Q: The target is acylphosphatase from Ruminococcus: MLTKRKKVRKYIRFYGQVQAVGFRWRTMQAAQLYGATGWVRNEYDDSVSMEIQGTERQIDDVIAALDRGSYIVIERMEVKQLEPVEDENGFRVKYH

The starting minibinder is: MEQRYLVTAGGRTYLVTFDEDGDEDTLTVEKLSDDDDDDDDDAPSLAAIAARYLRRFRRRRRQ

Modelled complex:
Amino acid sequence: MLTKRKKVRKYIRFYGQVQAVGFRWRTMQAAQLYGATGWVRNEYDDSVSMEIQGTERQIDDVIAALDRGSYIVIERMEVKQLEPVEDENGFRVKYH
Amino acid sequence: MEQRYLVTAGGRTYLVTFDEDGDEDTLTVEKLSDDDDDDDDDAPSLAAIAARYLRRFRRRRRQ
Repeated sequence: MLTKRKKVRKYIRFYGQVQAVGFRWRTMQAAQLYGATGWVRNEYDDSVSMEIQGTERQIDDVIAALDRGSYIVIERMEVKQLEPVEDENGFRVKYH
Repeated sequence: MEQRYLVTAGGRTYLVTFDEDGDEDTLTVEKLSDDDDDDDDDAPSLAAIAARYLRRFRRRRRQ
């Protein structure tokens, strides 16, 4: 019997050179590629926040793609575990 | 309660902080090395360090 890995949801805040460097668009592309859902948003303090849902591997793959971005420099991450949500589709950019 | 760990992997040093305070636990991972020649492609990303320690702390809390 094959069972898929459990989906988890995380809130992550990224600090460093993360705004005005294509971070949000790269996140959307990676999330679509690896099958993660959620959202990403610029914050007023120059950080970027996101909620991302998927397997641990899917989430790790998205963040690894962000680390490889040419002008992206992630210096600090804050991570919190959240409860998964049902019926979420896609990954989007949010605005205040 | 706040616990801090210095982690060296692939020639980089990271500060891992686990804050078990208030309503939720927060795991923070921060690079401590200055921008230098990262001449070793084996150095883990912040994401890899975060995932490693997040899973370890979750296992410790629950059996």

All structures and outcomes here come from comparing computed models of the interface, and none is measured.

The first step is Leu46→Val, in the binder's helix, where leucine rests against the target's Ile74, Glu75, Arg76 and Met77. What happens?

A: Predicted binding is stronger, and this becomes the template, the design on which further mutations are made. Valine keeps those neighbours, although binder Ala47 loses its packing against target Ile63. The shorter branched side chain may fit more comfortably, but the contacts don't show why.

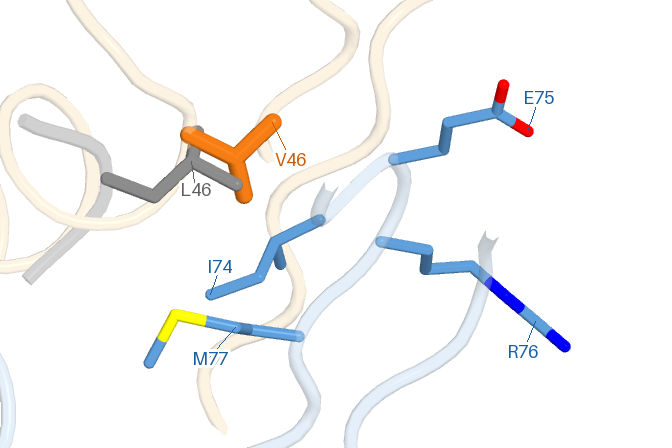
Leu46→Val, with the old side chain in gray, the new one in orange, and target Ile74 to Met77 in blue. These views use one predicted model apiece and draw its polar contacts as dashes; only those that persist from model to model count as bonds in the text.

Q: Next is Glu30→Pro + Lys31→His + Ala47→Arg. In the binder's third strand, Glu30 lies against target Arg76 and Lys31 pairs with the backbone of target Glu75. In the helix, Ala47 grazes the target's Ile63, Asp67 and Met77.

A: The variant scores far below the template, with no reliable binding pose. Proline could distort the strand, or arginine could crowd the interface, but their effects can't be separated.

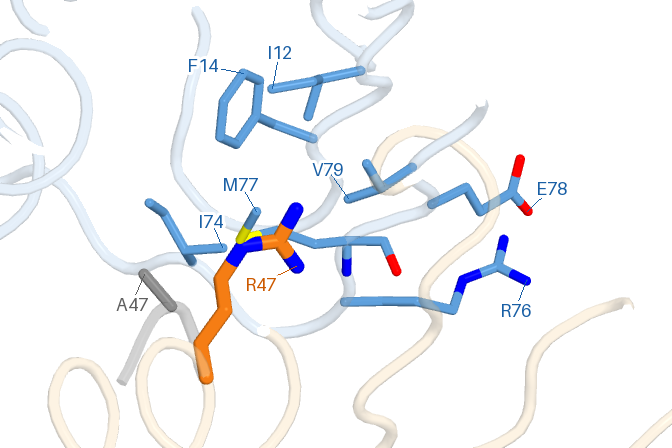
Ala47→Arg, overlaid on the template's pose, with target residues including Ile12, Phe14 and Met77.

Q: What about Val29→Glu? This strand residue has a backbone hydrogen bond with target Met77.

A: Predicted binding is much weaker, and the binder's placement becomes uncertain. Glutamate could make the same backbone bond, so the likely problem is trading a nonpolar, strand-favoring side chain for a charged one.

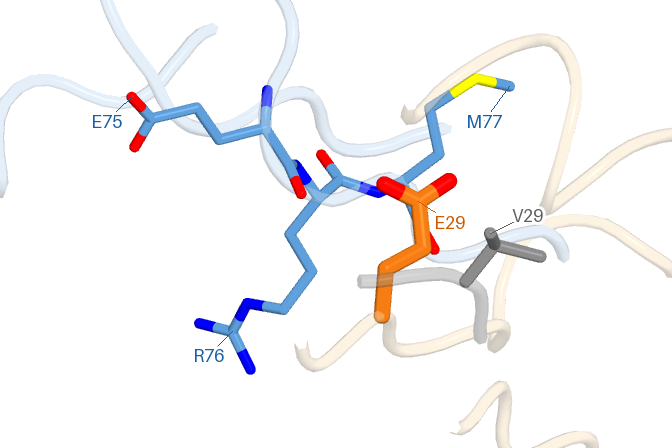
Val29→Glu, overlaid on the template's pose beside target Glu75, Arg76 and Met77.

Q: Ser45, in a binder loop, hydrogen-bonds to target Asp67. How does Ser45→Tyr fare?

A: It falls far below the template, and no dependable complex emerges. Tyrosine also has a hydroxyl, but its ring probably holds it too far out to replace serine's.

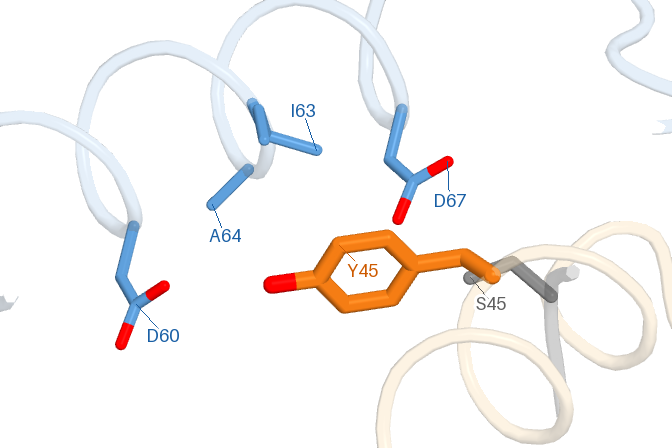
Ser45→Tyr, overlaid on the template's pose near target Asp60, Ile63, Ala64 and Asp67.

Q: And Arg58→His? This helix arginine forms a salt bridge with target Glu56 and sits near target Lys10.

A: Predicted binding is about the same, so the template keeps arginine. Histidine makes no consistent contact. Losing the bridge may be offset by less repulsion from the lysine, or the position may simply matter little.

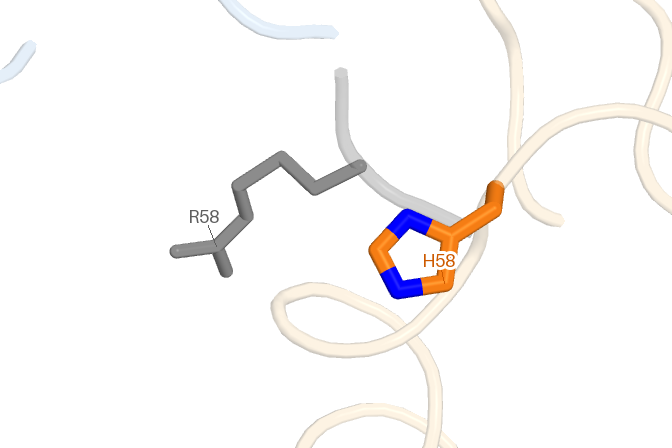
Arg58→His, with the earlier binder overlaid on the new pose and no target residue close enough to draw.

Q: Now comes Ser45→Tyr + Val46→Asn + Ala50→Arg. Ser45 bonds to target Asp67, Val46 covers target Ile74 to Met77, and the helix's Ala50 sits against target Met77.

A: This scores far below the template and yields no trustworthy pose. Ser45→Tyr already has that effect alone, so the step says little about the other two mutations.

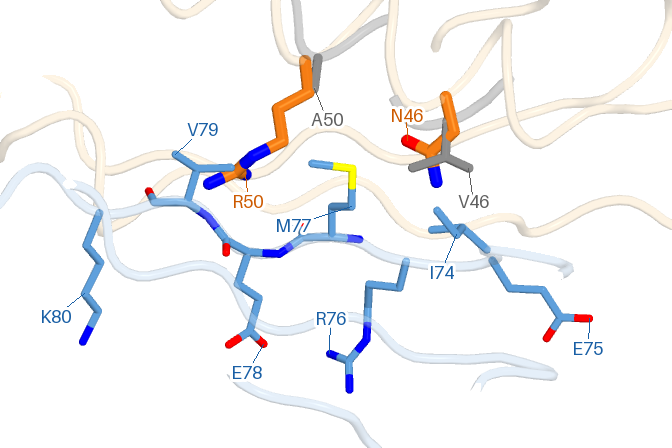
Val46→Asn + Ala50→Arg, overlaid on the template's pose along target Ile74 to Lys80.

Q: What does Thr26→Asp do, where the strand's threonine leans on target Lys80?

A: It greatly weakens predicted binding, leaving the docking unresolved. Aspartate might seem a natural partner for lysine, but it is a poorer strand former than threonine, which could matter more here.

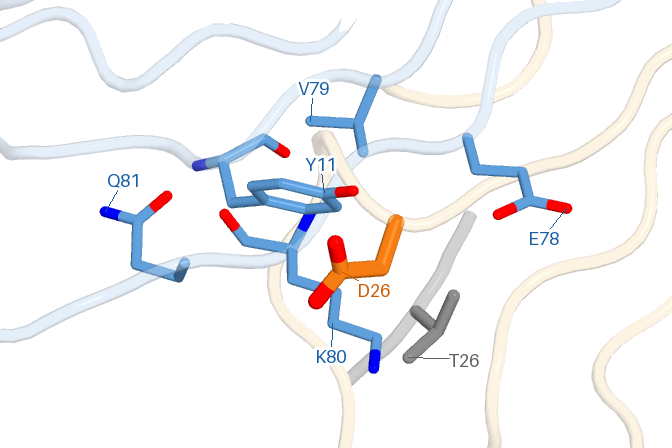
Thr26→Asp, overlaid on the template's pose near target Tyr11 and Glu78 to Gln81.

Q: Leu54, on the helix, just brushes target Lys10. What comes of Leu54→Trp?

A: It scores above the template and is carried forward. Tryptophan lies against the target's Lys10, Val79, Lys80 and Gln81 and hydrogen-bonds to its Glu56. Binder Arg58 trades its bridge to that glutamate for a hydrogen bond with target Gln81. The broad ring probably helps by covering surface that leucine hardly reaches.

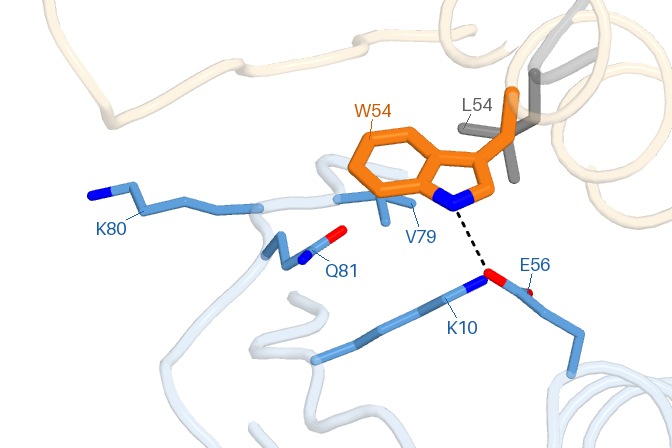
Leu54→Trp among target Lys10, Glu56, Val79, Lys80 and Gln81.

Q: How about Asp23→Ser, at a loop position with no regular target contact?

A: There is no real change, and the template stays. Serine makes no lasting contact either. The bridge between binder Arg58 and target Glu56 returns without evident benefit.

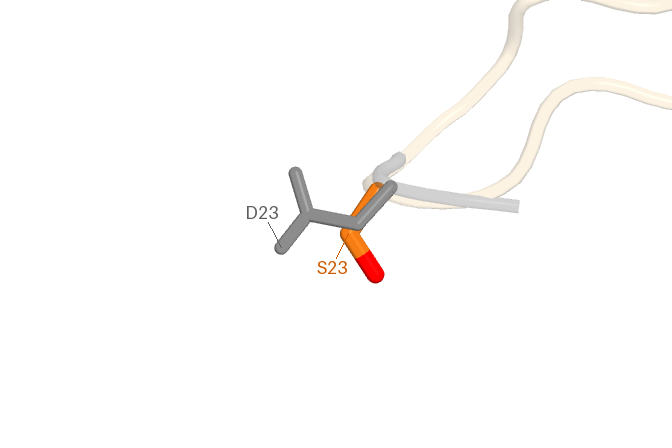
Asp23→Ser, with no target residue near enough to show.

Q: The next step is Glu24→Gln + Val46→Ala + Trp54→Tyr. The strand's Glu24 forms a salt bridge with target Lys80, Val46 meets target Ile74 to Met77, and Trp54 spans the target patch around Lys10, Glu56 and Val79.

A: Predicted binding is far weaker, and the binder can't be placed with confidence. Removing a charge while shrinking two packing residues may cost too much at once, though no single mutation can be blamed.

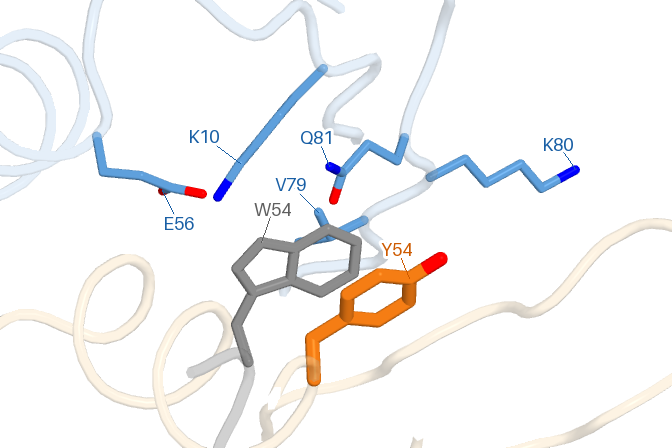
Trp54→Tyr with target Lys10, Glu56 and Val79 to Gln81.

Q: What about Ala50→Gly, where the alanine rests on target Met77?

A: That scores below the template. Glycine only skims the methionine, and binder Val46 stops packing against it too. Alanine's methyl group likely completes a small nonpolar cluster, and glycine may also loosen the helix.

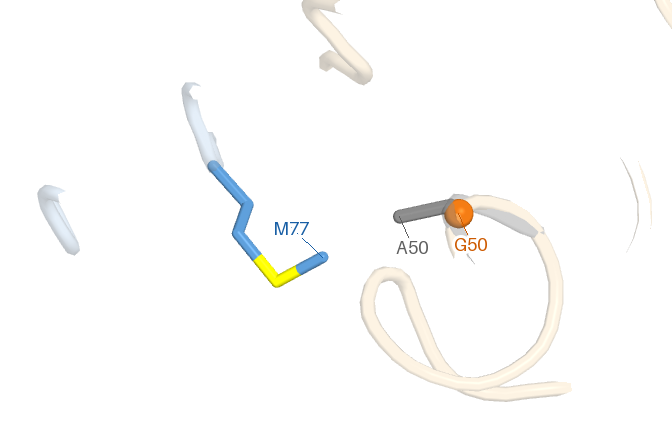
Ala50→Gly beside target Met77.

Q: Consider Asp25→Ala + Thr28→Val + Ala48→Ser. On the strand, Asp25 lightly touches target Val79 to Gln81, and Thr28 lies against target Glu78. On the helix, Ala48 grazes target Asp67.

A: Together they strengthen predicted binding, and all three enter the template. Ala25 makes a backbone hydrogen bond with target Gln81, Val28 contacts target Arg76 as well as Glu78, and Ser48 remains marginal. Binder Glu30 gains a salt bridge to target Arg76, while binder Glu24 loses its bridge to target Lys80. Longer strand pairing is a plausible cause, but the credit belongs to the set.

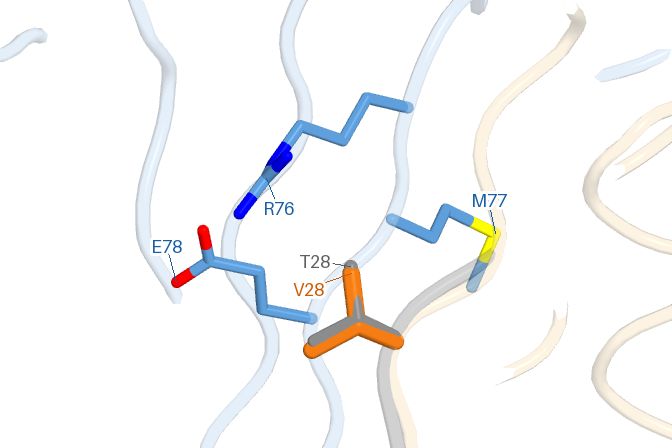
Thr28→Val with target Arg76, Met77 and Glu78.

Q: Binder Arg58 now hydrogen-bonds to target Gln81. What follows from Arg58→Glu?

A: The score is roughly level, so arginine stays. Glutamate hardly reaches the glutamine, which suggests that neither the bond nor the positive charge contributes much.

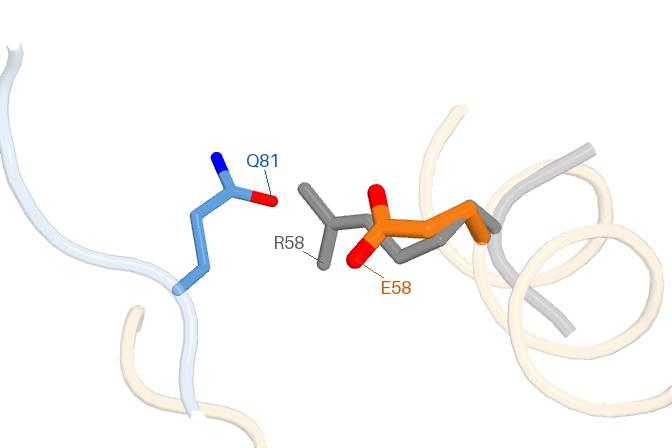
Arg58→Glu near target Gln81.

Q: Asp23→Ser comes up on this template too, with the loop's aspartate now just reaching target Gln81. What is the result?

A: Predicted binding is essentially unchanged, and the mutation is not kept. Serine has the same faint contact, as fits a position at the rim.

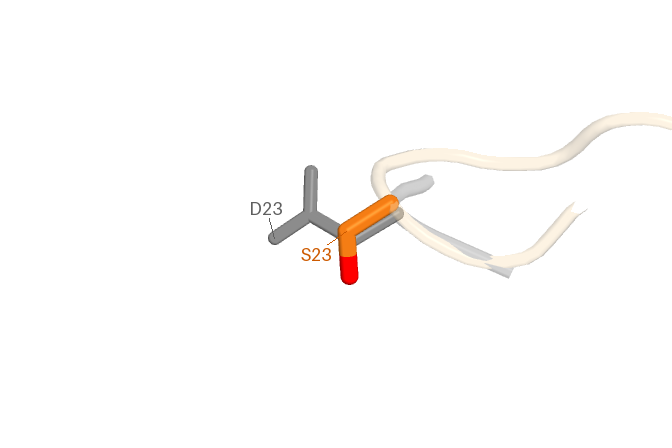
Asp23→Ser, with no target residue within drawing range.

Q: And Val46→Ala alone, where valine lies across target Ile74 to Met77?

A: Predicted binding weakens, so valine remains. Alanine packs against only target Ile74. Binder Lys31 and Ala47 gain packing with target Glu75 and Asp67 respectively, apparently too little to compensate. With leucine also scoring below valine, this site seems to favor an intermediate size.

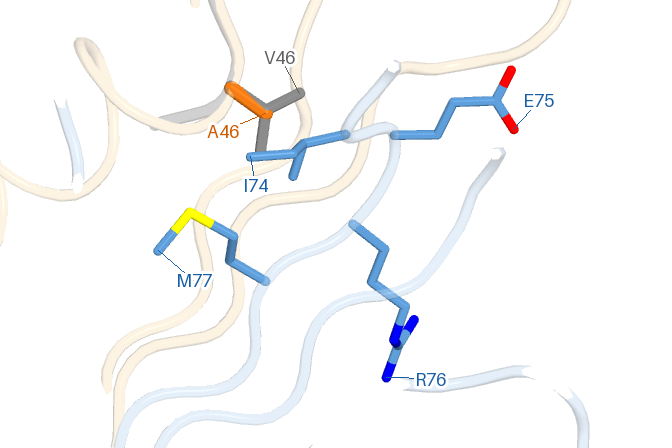
Val46→Ala facing target Ile74, Glu75, Arg76 and Met77.

Q: What of Ala47→Ser, at the helix position that lightly touches the target's Ile63, Asp67 and Met77?

A: It roughly ties with the template and is not adopted. Serine adds a hydrogen bond to target Asp67, which may merely replace bonds that both groups would make with water.

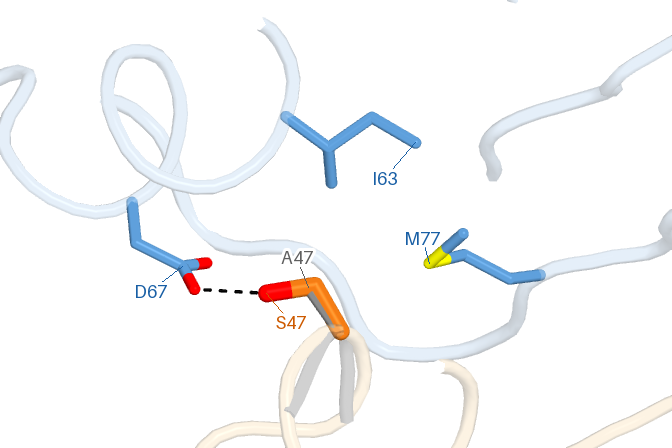
Ala47→Ser with target Ile63, Asp67 and Met77.

Q: A helical turn along, Ala51 brushes target Asp60. How does Ala51→Lys compare?

A: The two designs score about alike, and alanine stays. Lysine lies against the aspartate, but no salt bridge appears. Restraining such a flexible side chain may cancel any attraction.

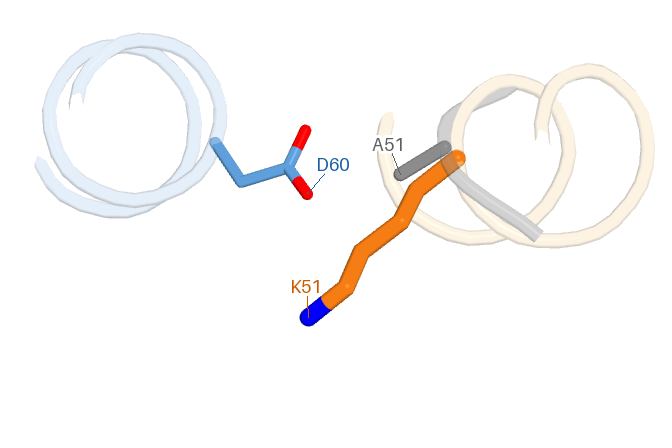
Ala51→Lys beside target Asp60.

Q: What happens with Phe57→Leu, at a helix position without persistent target contact?

A: Predicted binding holds steady, and the template is unchanged. Leucine doesn't engage the target either, presumably because the position lies outside the interface.

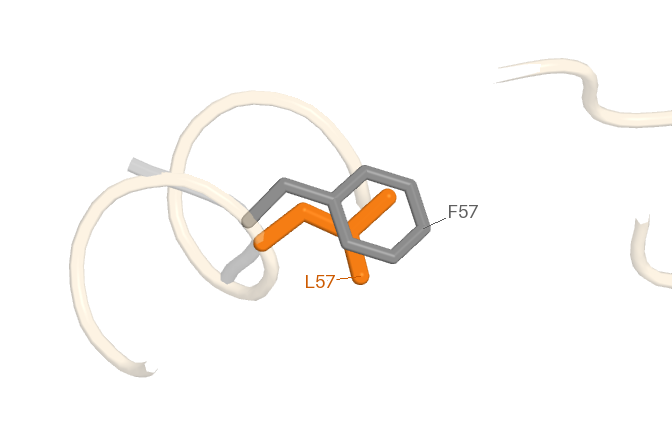
Phe57→Leu, with no target residue close enough to appear.

Q: Then there is Val46→Asn + Ser48→Trp + Arg58→Tyr, all on the helix. Val46 contacts target Ile74 to Met77, Ser48 skims target Asp67, and Arg58 bonds to target Gln81.

A: The combination scores far below the template. Asn46 hydrogen-bonds to the backbone of target Ile74 and Glu75 but packs against only the latter. Trp48 finds no stable contact, and Tyr58 both bonds to and rests on target Gln81. Binder Ser45 gains packing with target Asp67, while binder Ala25 loses its backbone bond to target Gln81. Reduced nonpolar packing and shorter strand pairing could explain the drop, though no mutation is isolated.

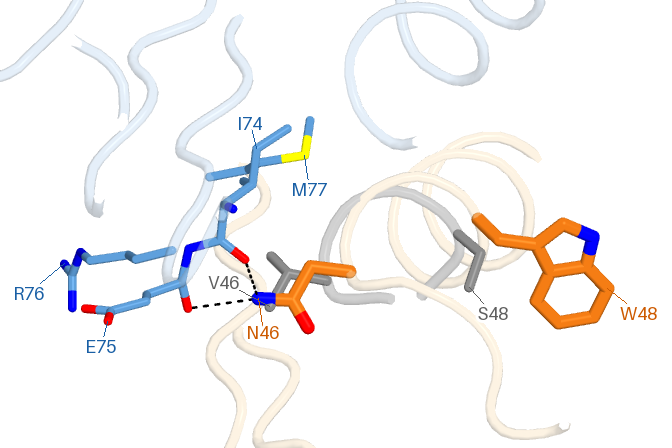
Val46→Asn + Ser48→Trp with target Ile74 to Met77.

Q: Which design comes out best overall?

A: The one carrying Asp25→Ala + Thr28→Val + Leu46→Val + Ala48→Ser + Leu54→Trp. It scores far above the starting design, and its interface is confidently predicted: MEQRYLVTAGGRTYLVTFDEDGDEATLVVEKLSDDDDDDDDDAPSVASIAARYWRRFRRRRRQ

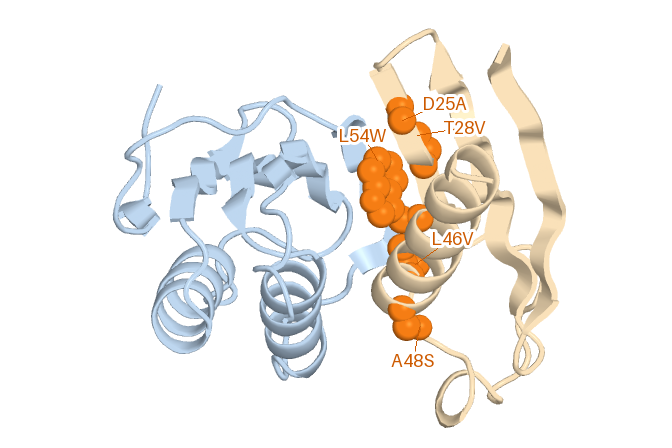
The final complex, with the target in pale blue, the binder in pale orange, and side chains that differ from the start as orange spheres.

Q: So what does this target want from a binder?

A: The predictions favor a strand paired with the target's own, with a helix packed alongside. Binder residues 25, 27, 29 and 31 make backbone bonds to the target's Gln81, Val79, Met77 and Glu75. Branched, strand-forming side chains suit this stretch, as in binder Thr26, Val28 and Val29, while Glu30 meets target Arg76.

Elsewhere on the binder, they favor a small hydrogen-bonding serine at 45 for target Asp67, a compact nonpolar valine at 46, alanine at 50 against target Met77, and a large aromatic tryptophan at 54 near target Lys10 and Val79. The single mutations at binder positions 23, 47, 51, 57 and 58 make little difference, even when they add a contact.

The predictions argue against acidic residues at binder positions 26 and 29, tyrosine at 45, alanine at 46 and glycine at 50. Proline at 30, asparagine at 46 and arginine at 47 or 50 also warrant caution, though that evidence comes only from combined mutations.